The target was the Hpt domain-containing protein of Arcobacter sp. FWKO B.

Target sequence: MIMNKKIDFNYLADELDFEIQDVKMLFNLFITNSLEMISKLKQYAKEKKYEQLYISAHALKGSASNLLFDEIYNKAKEIEIKAQNNEEVDYTQEIQAIENIILELKKNNKTE

Starting nanobody, numbered sequentially along the chain: EVQLQASGGGLVQAGGSLRLSCAASGRLFSFYDVAWFRQAPGKEREFVTAISRNGGSTSYTDSVKGRFTISRDNAKNTVYLEMNSLKPEDTAVYYCATVLFGDRDLWGRPEYYQYWGQGTQVTVSS

Structure prediction before any mutation:
């Protein structure tokens, strides 16, 4: 659950039925992995490699879904669908929007 | 960050057996799907097999079905690949790779995986 990009880790651990320490570690891993995925999404979009864009968006969508980051999930799903259909649209703004959400999550949440 | 160490390769005669291990550090390994890929000289890296994070689902490329078995032991943070009835065409560097919260539909795609081990050489002589 995200409130002002600040995560209630106890609530999240209860919802996922995970140990709270694991959820905190998974969050940190998600931040690192998703920023690397953002770089790949930007590269594949620029190069018009829509199959790779689809695969990378699918991975980001799955990670977000499993940690209940709904806004990231929904935005990644939109990119995934368009890339799967080989749509020649400007993906830049949506990819940037996802990156901004990830960076706010990183900024506003401390974990060990 | 997940660090992966593939091991267990070596030289074996055709018809022989090997067991590869993919060991990971950290307590989060049980949240990852794991795949084995292989790359022969002059060829592209190809999918061999994968296993879901809870071990309940597996997939194999056709050329290894019935000969290779993937398994995992989450208590030991390790995935195993048992390779039987080995053939010279199985000669390759074998890599393990992981994806957090994976989806079996994309297991065969190298671009799906975030972390890769360095690989272990398997050489099958005739």
């Amino acid at each position: 659950m995200i409130m002002n990009k600040k995560i209630d880790f106890n609530y999240l651990a209860d919802e996922l039925d995970f140990e709270i320490q694991d959820v905190k570690m998974l969050f940190n891993l998600f931040i690192t992995n998703s920023l690397e995925m953002i770089s790949k999404l930007k590269q594949y979009a620029k190069e018009k490699k829509y199959e790779q864009l689809y695969i990378s968006a699918h991975a980001l969508k799955g990670s977000a879904s499993n940690l209940l980051f709904d806004e990231i999930y929904n935005k990644a799903k939109e990119i995934e669908i368009k890339a799967q259909n080989n749509e020649e649209v400007d993906y830049t703004q949506e990819i940037q929007a996802i990156e901004n959400i990830i960076l706010e999550l990183k900024k506003n949440n401390k974990t060990e | 960050e997940v660090q992966l160490q593939a091991s267990g390769g070596g030289l074996v005669q055709a018809g022989g057996s090997l067991r590869l291990s993919c060991a990971a550090s950290g307590r989060l390994f049980s949240f990852y799907d794991v795949a084995w890929f292989r790359q022969a000289p002059g060829k592209e890296r190809e999918f061999v097999t994968a296993i879901s994070r809870n071990g309940g689902s597996t997939s194999y490329t056709d050329s290894v079905k019935g000969r290779f078995t993937i398994s995992r032991d989450n208590a030991k943070n390790t995935v195993y690949l048992e390779m039987n009835s080995l053939k010279p065409e199985d000669t390759a560097v074998y890599y393990c790779a992981t994806v957090l919260f994976g989806d079996r539909d994309l297991w065969g795609r190298p671009e799906y995986y975030q972390y890769w081990g360095q690989g272990t050489q398997v050489t099958v002589s005739s």

All structures and outcomes described here were computed predictions, not laboratory measurements.

## Mutant 1: F101L

On first assessment, F101L was predicted to hurt binding severely. In the starting design, this CDR3 phenylalanine lay against target L26, N66 and L67, whereas the mutant could not be placed reliably on the target. Leucine is also hydrophobic, so the size or flat face of the ring probably mattered. The starting design remained the incumbent.

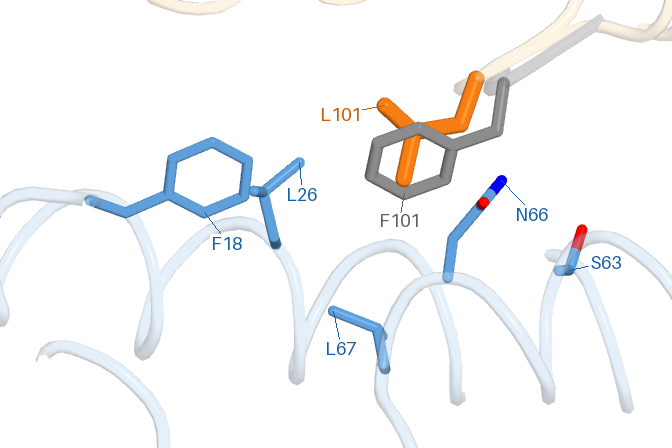
F101L near target F18, L26, S63, N66 and L67, with the old side chain gray, the new one orange and target residues blue. Throughout, dashed lines are the polar contacts of just the one model drawn; the description keeps to bonds found in a majority of the models.

## Mutant 2: R53E/Y115W

Compared with the incumbent, R53E/Y115W produced much looser predicted binding, with no dependable binding mode. R53 in CDR2 had only grazed target N66, while Y115 in CDR3 had contacted and hydrogen-bonded to target N33. The charge reversal, the bulkier ring or both could have been responsible, and neither was kept.

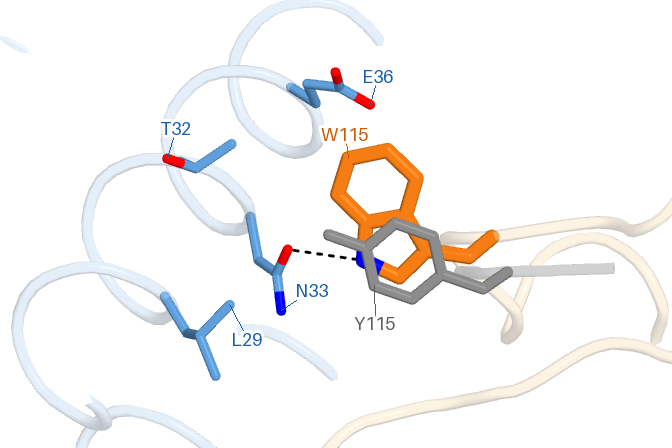
Y115W beside target L29, T32, N33 and E36.

## Mutant 3: F31N/Y32M

Here F31N/Y32M lowered predicted binding sharply and was discarded. In CDR1, F31 had covered target F18, D22 and L26, and Y32 had rested on target L29. The mutant's orientation was uncertain, plausibly because it lost both rings facing this largely hydrophobic patch.

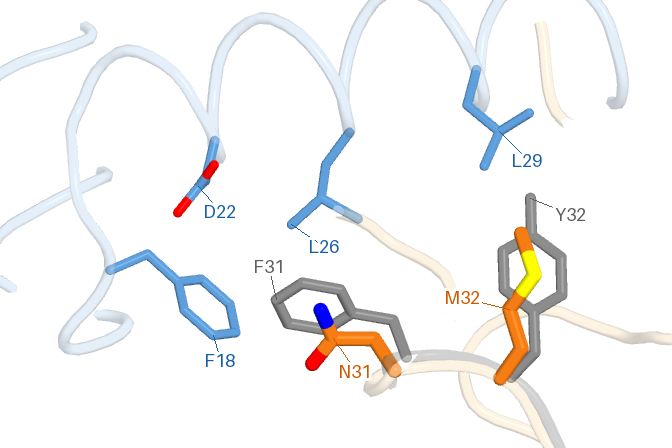
F31N/Y32M with target F18, D22, L26 and L29.

## Mutant 4: Y112H

With Y112H, predicted binding deteriorated, and tyrosine was retained. This CDR3 residue had spanned target I55, H58 and A59, but the smaller, more polar histidine merely brushed A59. Binder L106 shifted from I55 toward A59 and Y115 lost its hydrogen bond to target N33. A new contact between binder L100 and target L29 apparently did not compensate.

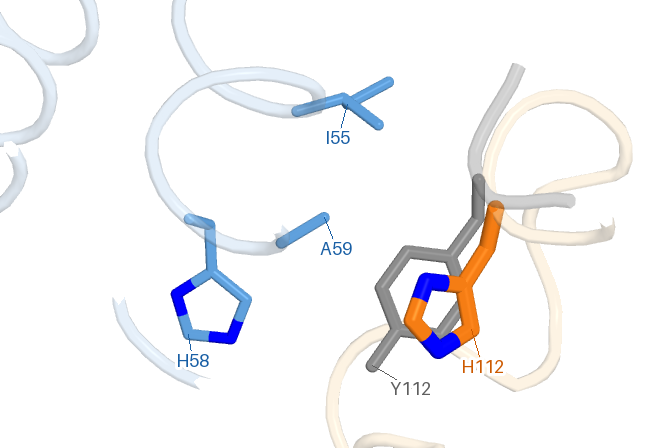
Y112H with target I55, H58 and A59.

## Mutant 5: R109Y/Y115H

R109Y/Y115H appeared to help binding in the prediction and became the incumbent. In CDR3, Y109 gave up arginine's salt bridge to target E51 but stayed against I55, an aliphatic side chain well suited to an aromatic partner. H115 made no stable contact in this model, although tyrosine had hydrogen-bonded to target N33.

Binder R53 gained a hydrogen bond to target N66, while E111 left Q52 and I55, and Y112 left I55. These contacts did not readily explain the gain, and neither substitution could be credited alone.

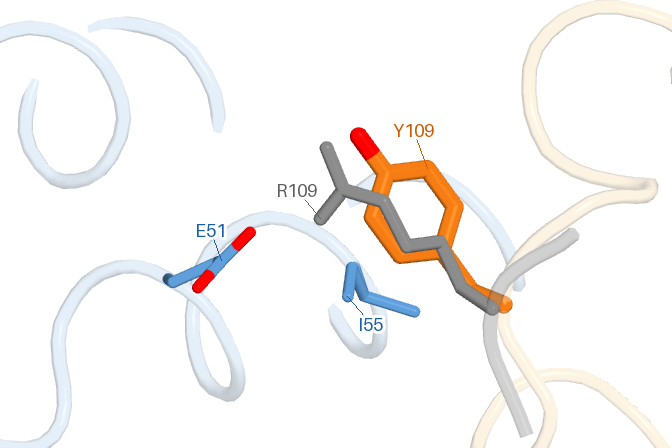
R109Y beside target E51 and I55.

## Mutant 6: L106F

Relative to the incumbent, L106F gave tighter predicted binding and was carried forward. The CDR3 phenylalanine kept leucine's contacts with target I55 and H58 and also reached Y54, suggesting that a ring covered this partly aromatic surface better. Binder Y112 settled against I55 and H58, and E111 returned to Q52. The design improved despite losing the R53 hydrogen bond and the contacts of binder F31 and L100 with target D22 and L26, respectively.

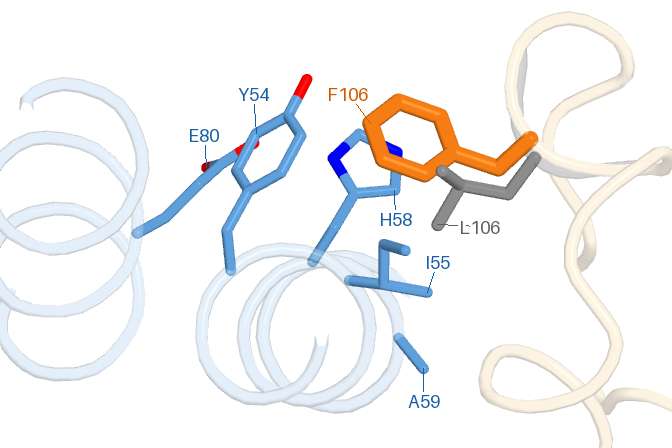
L106F with target Y54, I55, H58, A59 and E80.

## Mutant 7: Y32F/N54D

Here Y32F/N54D raised predicted binding, and both substitutions entered the incumbent. Y32 had by then only skimmed target L29 and N33, whereas F32 sat firmly on L29, perhaps because a ring without a hydroxyl suited the leucine better. Position 54 in CDR2 made no lasting contact as either residue. Binder F31 regained target D22 and F101 reached S63. The contacts pointed toward F32, but an indirect effect of D54 could not be excluded.

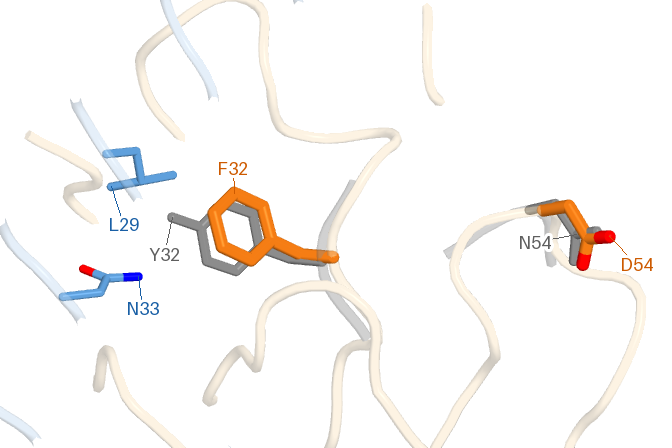
Y32F/N54D, shown with target L29 and N33.

## Mutant 8: F32Y/F106L

For F32Y/F106L, predicted binding deteriorated markedly, and the incumbent stood. Reverting these positions loosened the contact with target L29 and removed that with Y54. Binder F101, E111 and Y112 also lost target S63, Q52 and H58, respectively, although L100 regained L26. This agreed with the earlier benefit of F106 without isolating the role of F32.

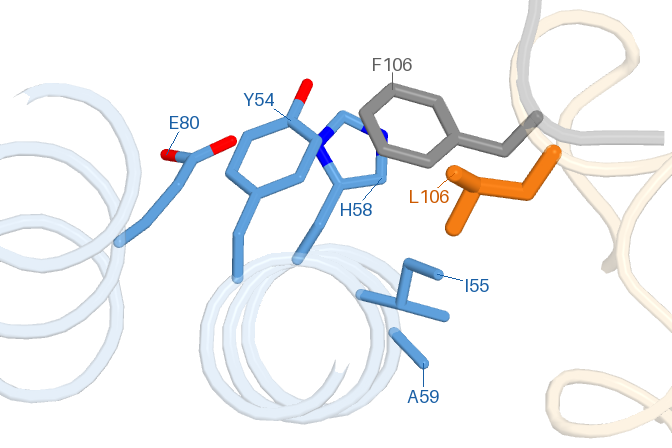
F106L with target Y54, I55, H58, A59 and E80.

## Mutant 9: L28F/Y109R

The prediction indicated that L28F/Y109R hurt binding, and the pair was dropped. L28 in CDR1 had nestled among target D22, M25, L26 and L29, but phenylalanine retained only M25 and L29, suggesting a poorer fit. Binder F31 lost target D22, and F101 lost F18. R109 restored the salt bridge to target E51, which was not enough to offset the pair's cost.

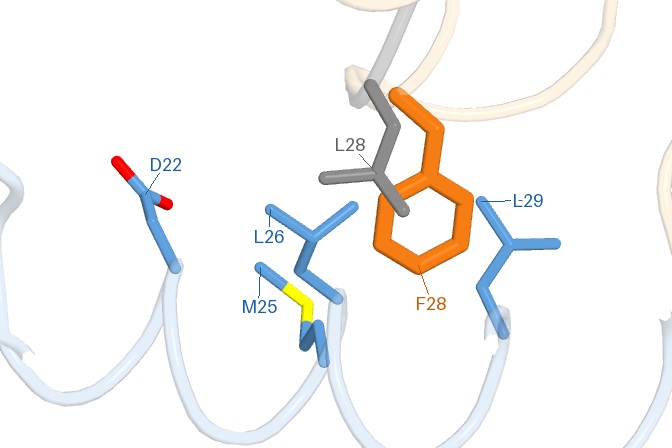
L28F with target D22, M25, L26 and L29.

## Mutant 10: L100F

Against the incumbent, L100F produced looser predicted binding and was not adopted. The CDR3 leucine had touched target L29 and S63, and phenylalanine added L26, F30 and L67. However, binder L28 and F31 both lost target D22, and F101 lost L26. The larger ring probably made its own contacts by displacing its neighbors.

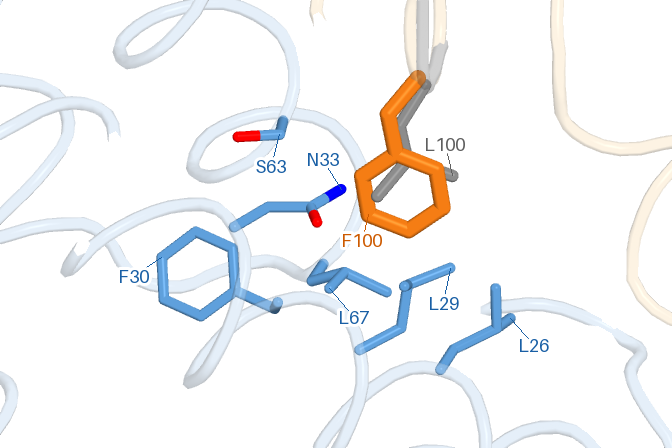
L100F with target L26, L29, F30, N33, S63 and L67.

## Mutant 11: G102S

Here G102S lowered predicted binding substantially, so glycine stayed. Neither residue at this CDR3 position engaged the target consistently. Adjacent F101 lost target S63, which hydrogen-bonded to binder Q114 instead, while L100 and E111 gained target L26 and I55. These shifts hardly accounted for so large a loss. The loop may have needed a backbone conformation that glycine adopts more easily.

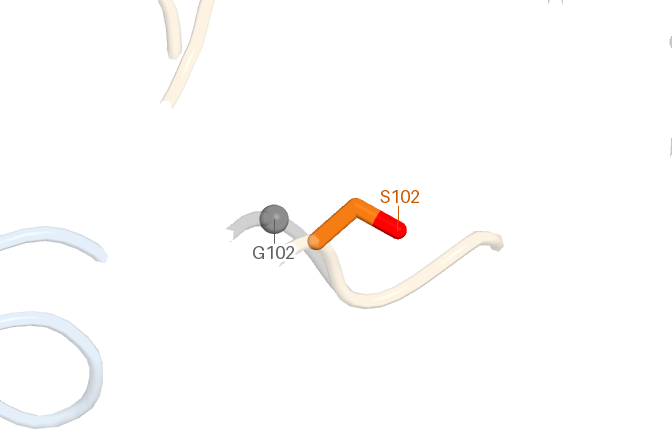
G102S, with no target residue close enough to be drawn.

## Mutant 12: F31S/Y109L

With F31S/Y109L, predicted binding deteriorated severely, and neither substitution was kept. Serine barely reached target L26 and left F18 and D22, which F31 had also covered. The salt bridge from binder R27 to D22 disappeared, as did the contact of F101 with F18. L109 still met target I55, so loss of the CDR1 ring was the likelier cause, though it was not tested alone.

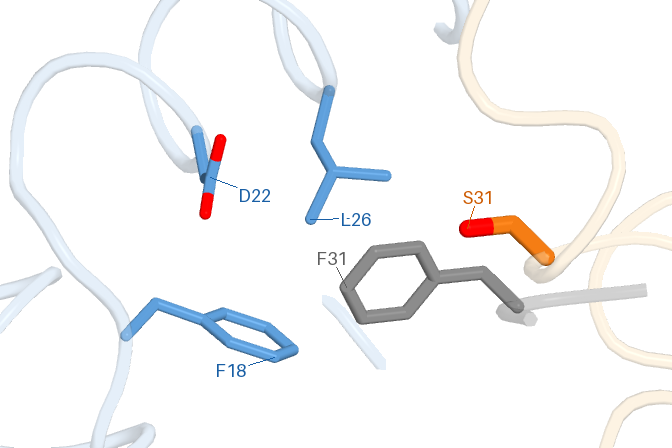
F31S with target F18, D22 and L26.

## Mutant 13: R53W/F106L

R53W/F106L was predicted to hurt binding greatly and was set aside. Tryptophan reached target F18, whereas arginine had only skirted N66. L106, however, again fell short of target Y54, and binder F101 and Y112 lost S63 and H58. The same losses had accompanied F106L in mutant 8, so W53 was not necessarily harmful itself.

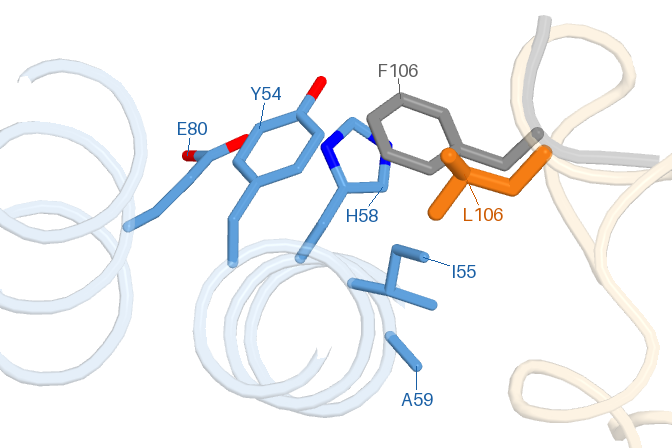
F106L alongside target Y54, I55, H58, A59 and E80.

## Mutant 14: R53N/E111K

Compared with the incumbent, which was retained, R53N/E111K gave looser predicted binding. N53 lost arginine's marginal contact with target N66. In CDR3, E111 had leaned on target Q52, whereas lysine made only glancing contacts with Y44, Q52, I55 and S56. The weaker packing or altered charges may have contributed, but the substitutions could not be separated.

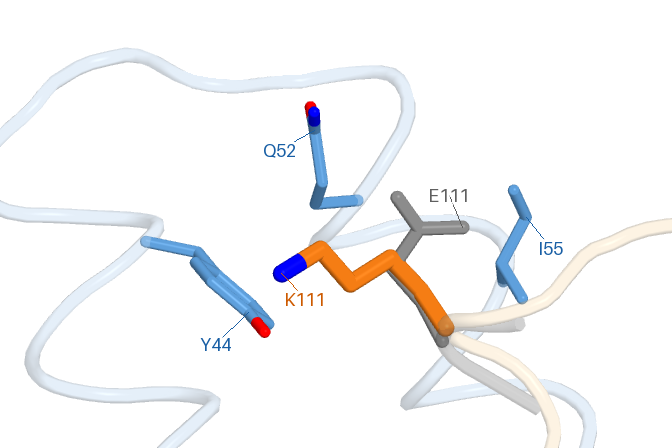
E111K with target Y44, Q52 and I55.

## Mutant 15: F106Y

Here F106Y kept predicted binding about steady, and the incumbent was unchanged. Tyrosine preserved the ring contacts with target Y54, I55 and H58 and added hydrogen bonds to E80 and Q84. These brought no clear gain, possibly because they replaced similar bonds to water.

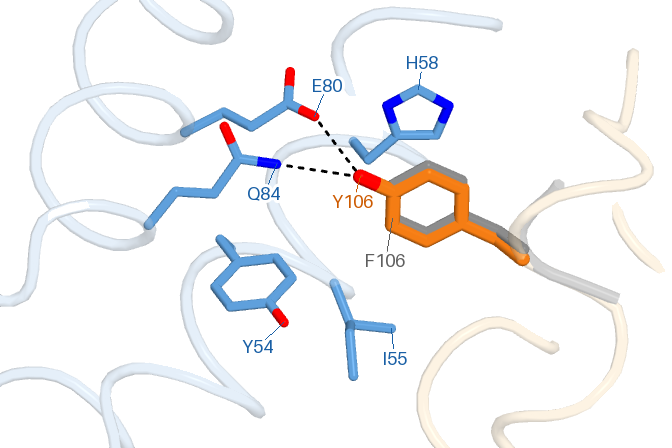
F106Y with target Y54, I55, H58, E80 and Q84.

## Mutant 16: D103L/F106L

For D103L/F106L, predicted binding deteriorated steeply, and the pair was rejected. L103 in CDR3 still touched target H58 but could not form aspartate's hydrogen bond, and binder D105 bonded to H58 instead. L106 exchanged target Y54 for A59, while binder L28 lost L29 and F101 lost F18 and S63. Because F106L had featured in other large losses, the cost of D103L remained uncertain.

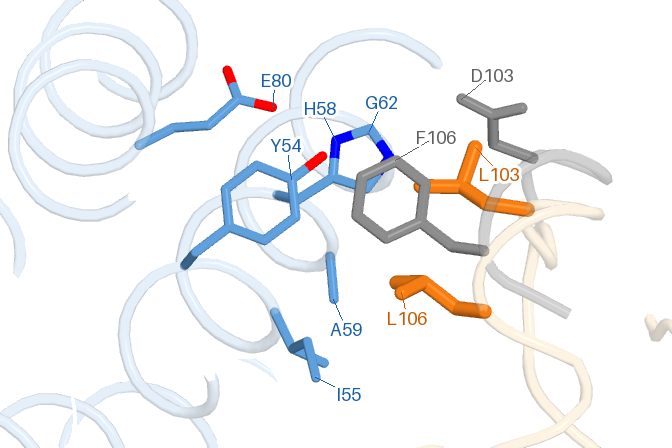
D103L/F106L with target Y54, I55, H58, A59, G62 and E80.

## Final design and target preferences

The best design was mutant 7, carrying Y32F/N54D/L106F/R109Y/Y115H relative to the start. Its predicted binding was far better, and its interface was modelled with confidence.

Final sequence: EVQLQASGGGLVQAGGSLRLSCAASGRLFSFFDVAWFRQAPGKEREFVTAISRDGGSTSYTDSVKGRFTISRDNAKNTVYLEMNSLKPEDTAVYYCATVLFGDRDFWGYPEYYQHWGQGTQVTVSS

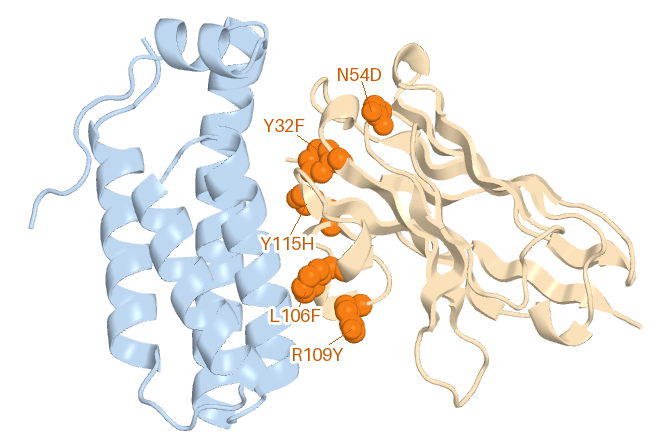
The whole final complex, with the target pale blue, the binder pale orange and side chains that differ from the start as orange spheres.

The predictions favored hydrophobic coverage of two helical surfaces. Around target F18, M25, L26, L29 and L67, they favored binder leucines at 28 and 100 and phenylalanines at 31, 32 and 101. Around target Y54, I55, H58 and A59, they favored phenylalanine or tyrosine at 106 and tyrosine at 112, with less direct support for tyrosine at 109. Single substitutions gave the clearest evidence for L100, F101, G102, Y112 and the ring at 106.

Polar contacts complemented this packing. In the final model, binder R27 formed a salt bridge with target D22, D103 hydrogen-bonded to H58, and Q114 and H115 both hydrogen-bonded to N33. The salt bridge to target E51 appeared dispensable, and hydrogen bonds to E80 and Q84 offered no evident advantage.

The predictions disfavored replacing the rings at 101, 106 and 112 with smaller side chains, enlarging L100 or exchanging G102 for serine. Paired substitutions also argued against a small polar residue at 31 or a ring at 28. Overall, they favored side chains that fitted their patch without dislodging their neighbors, rather than those that simply touched more of the target.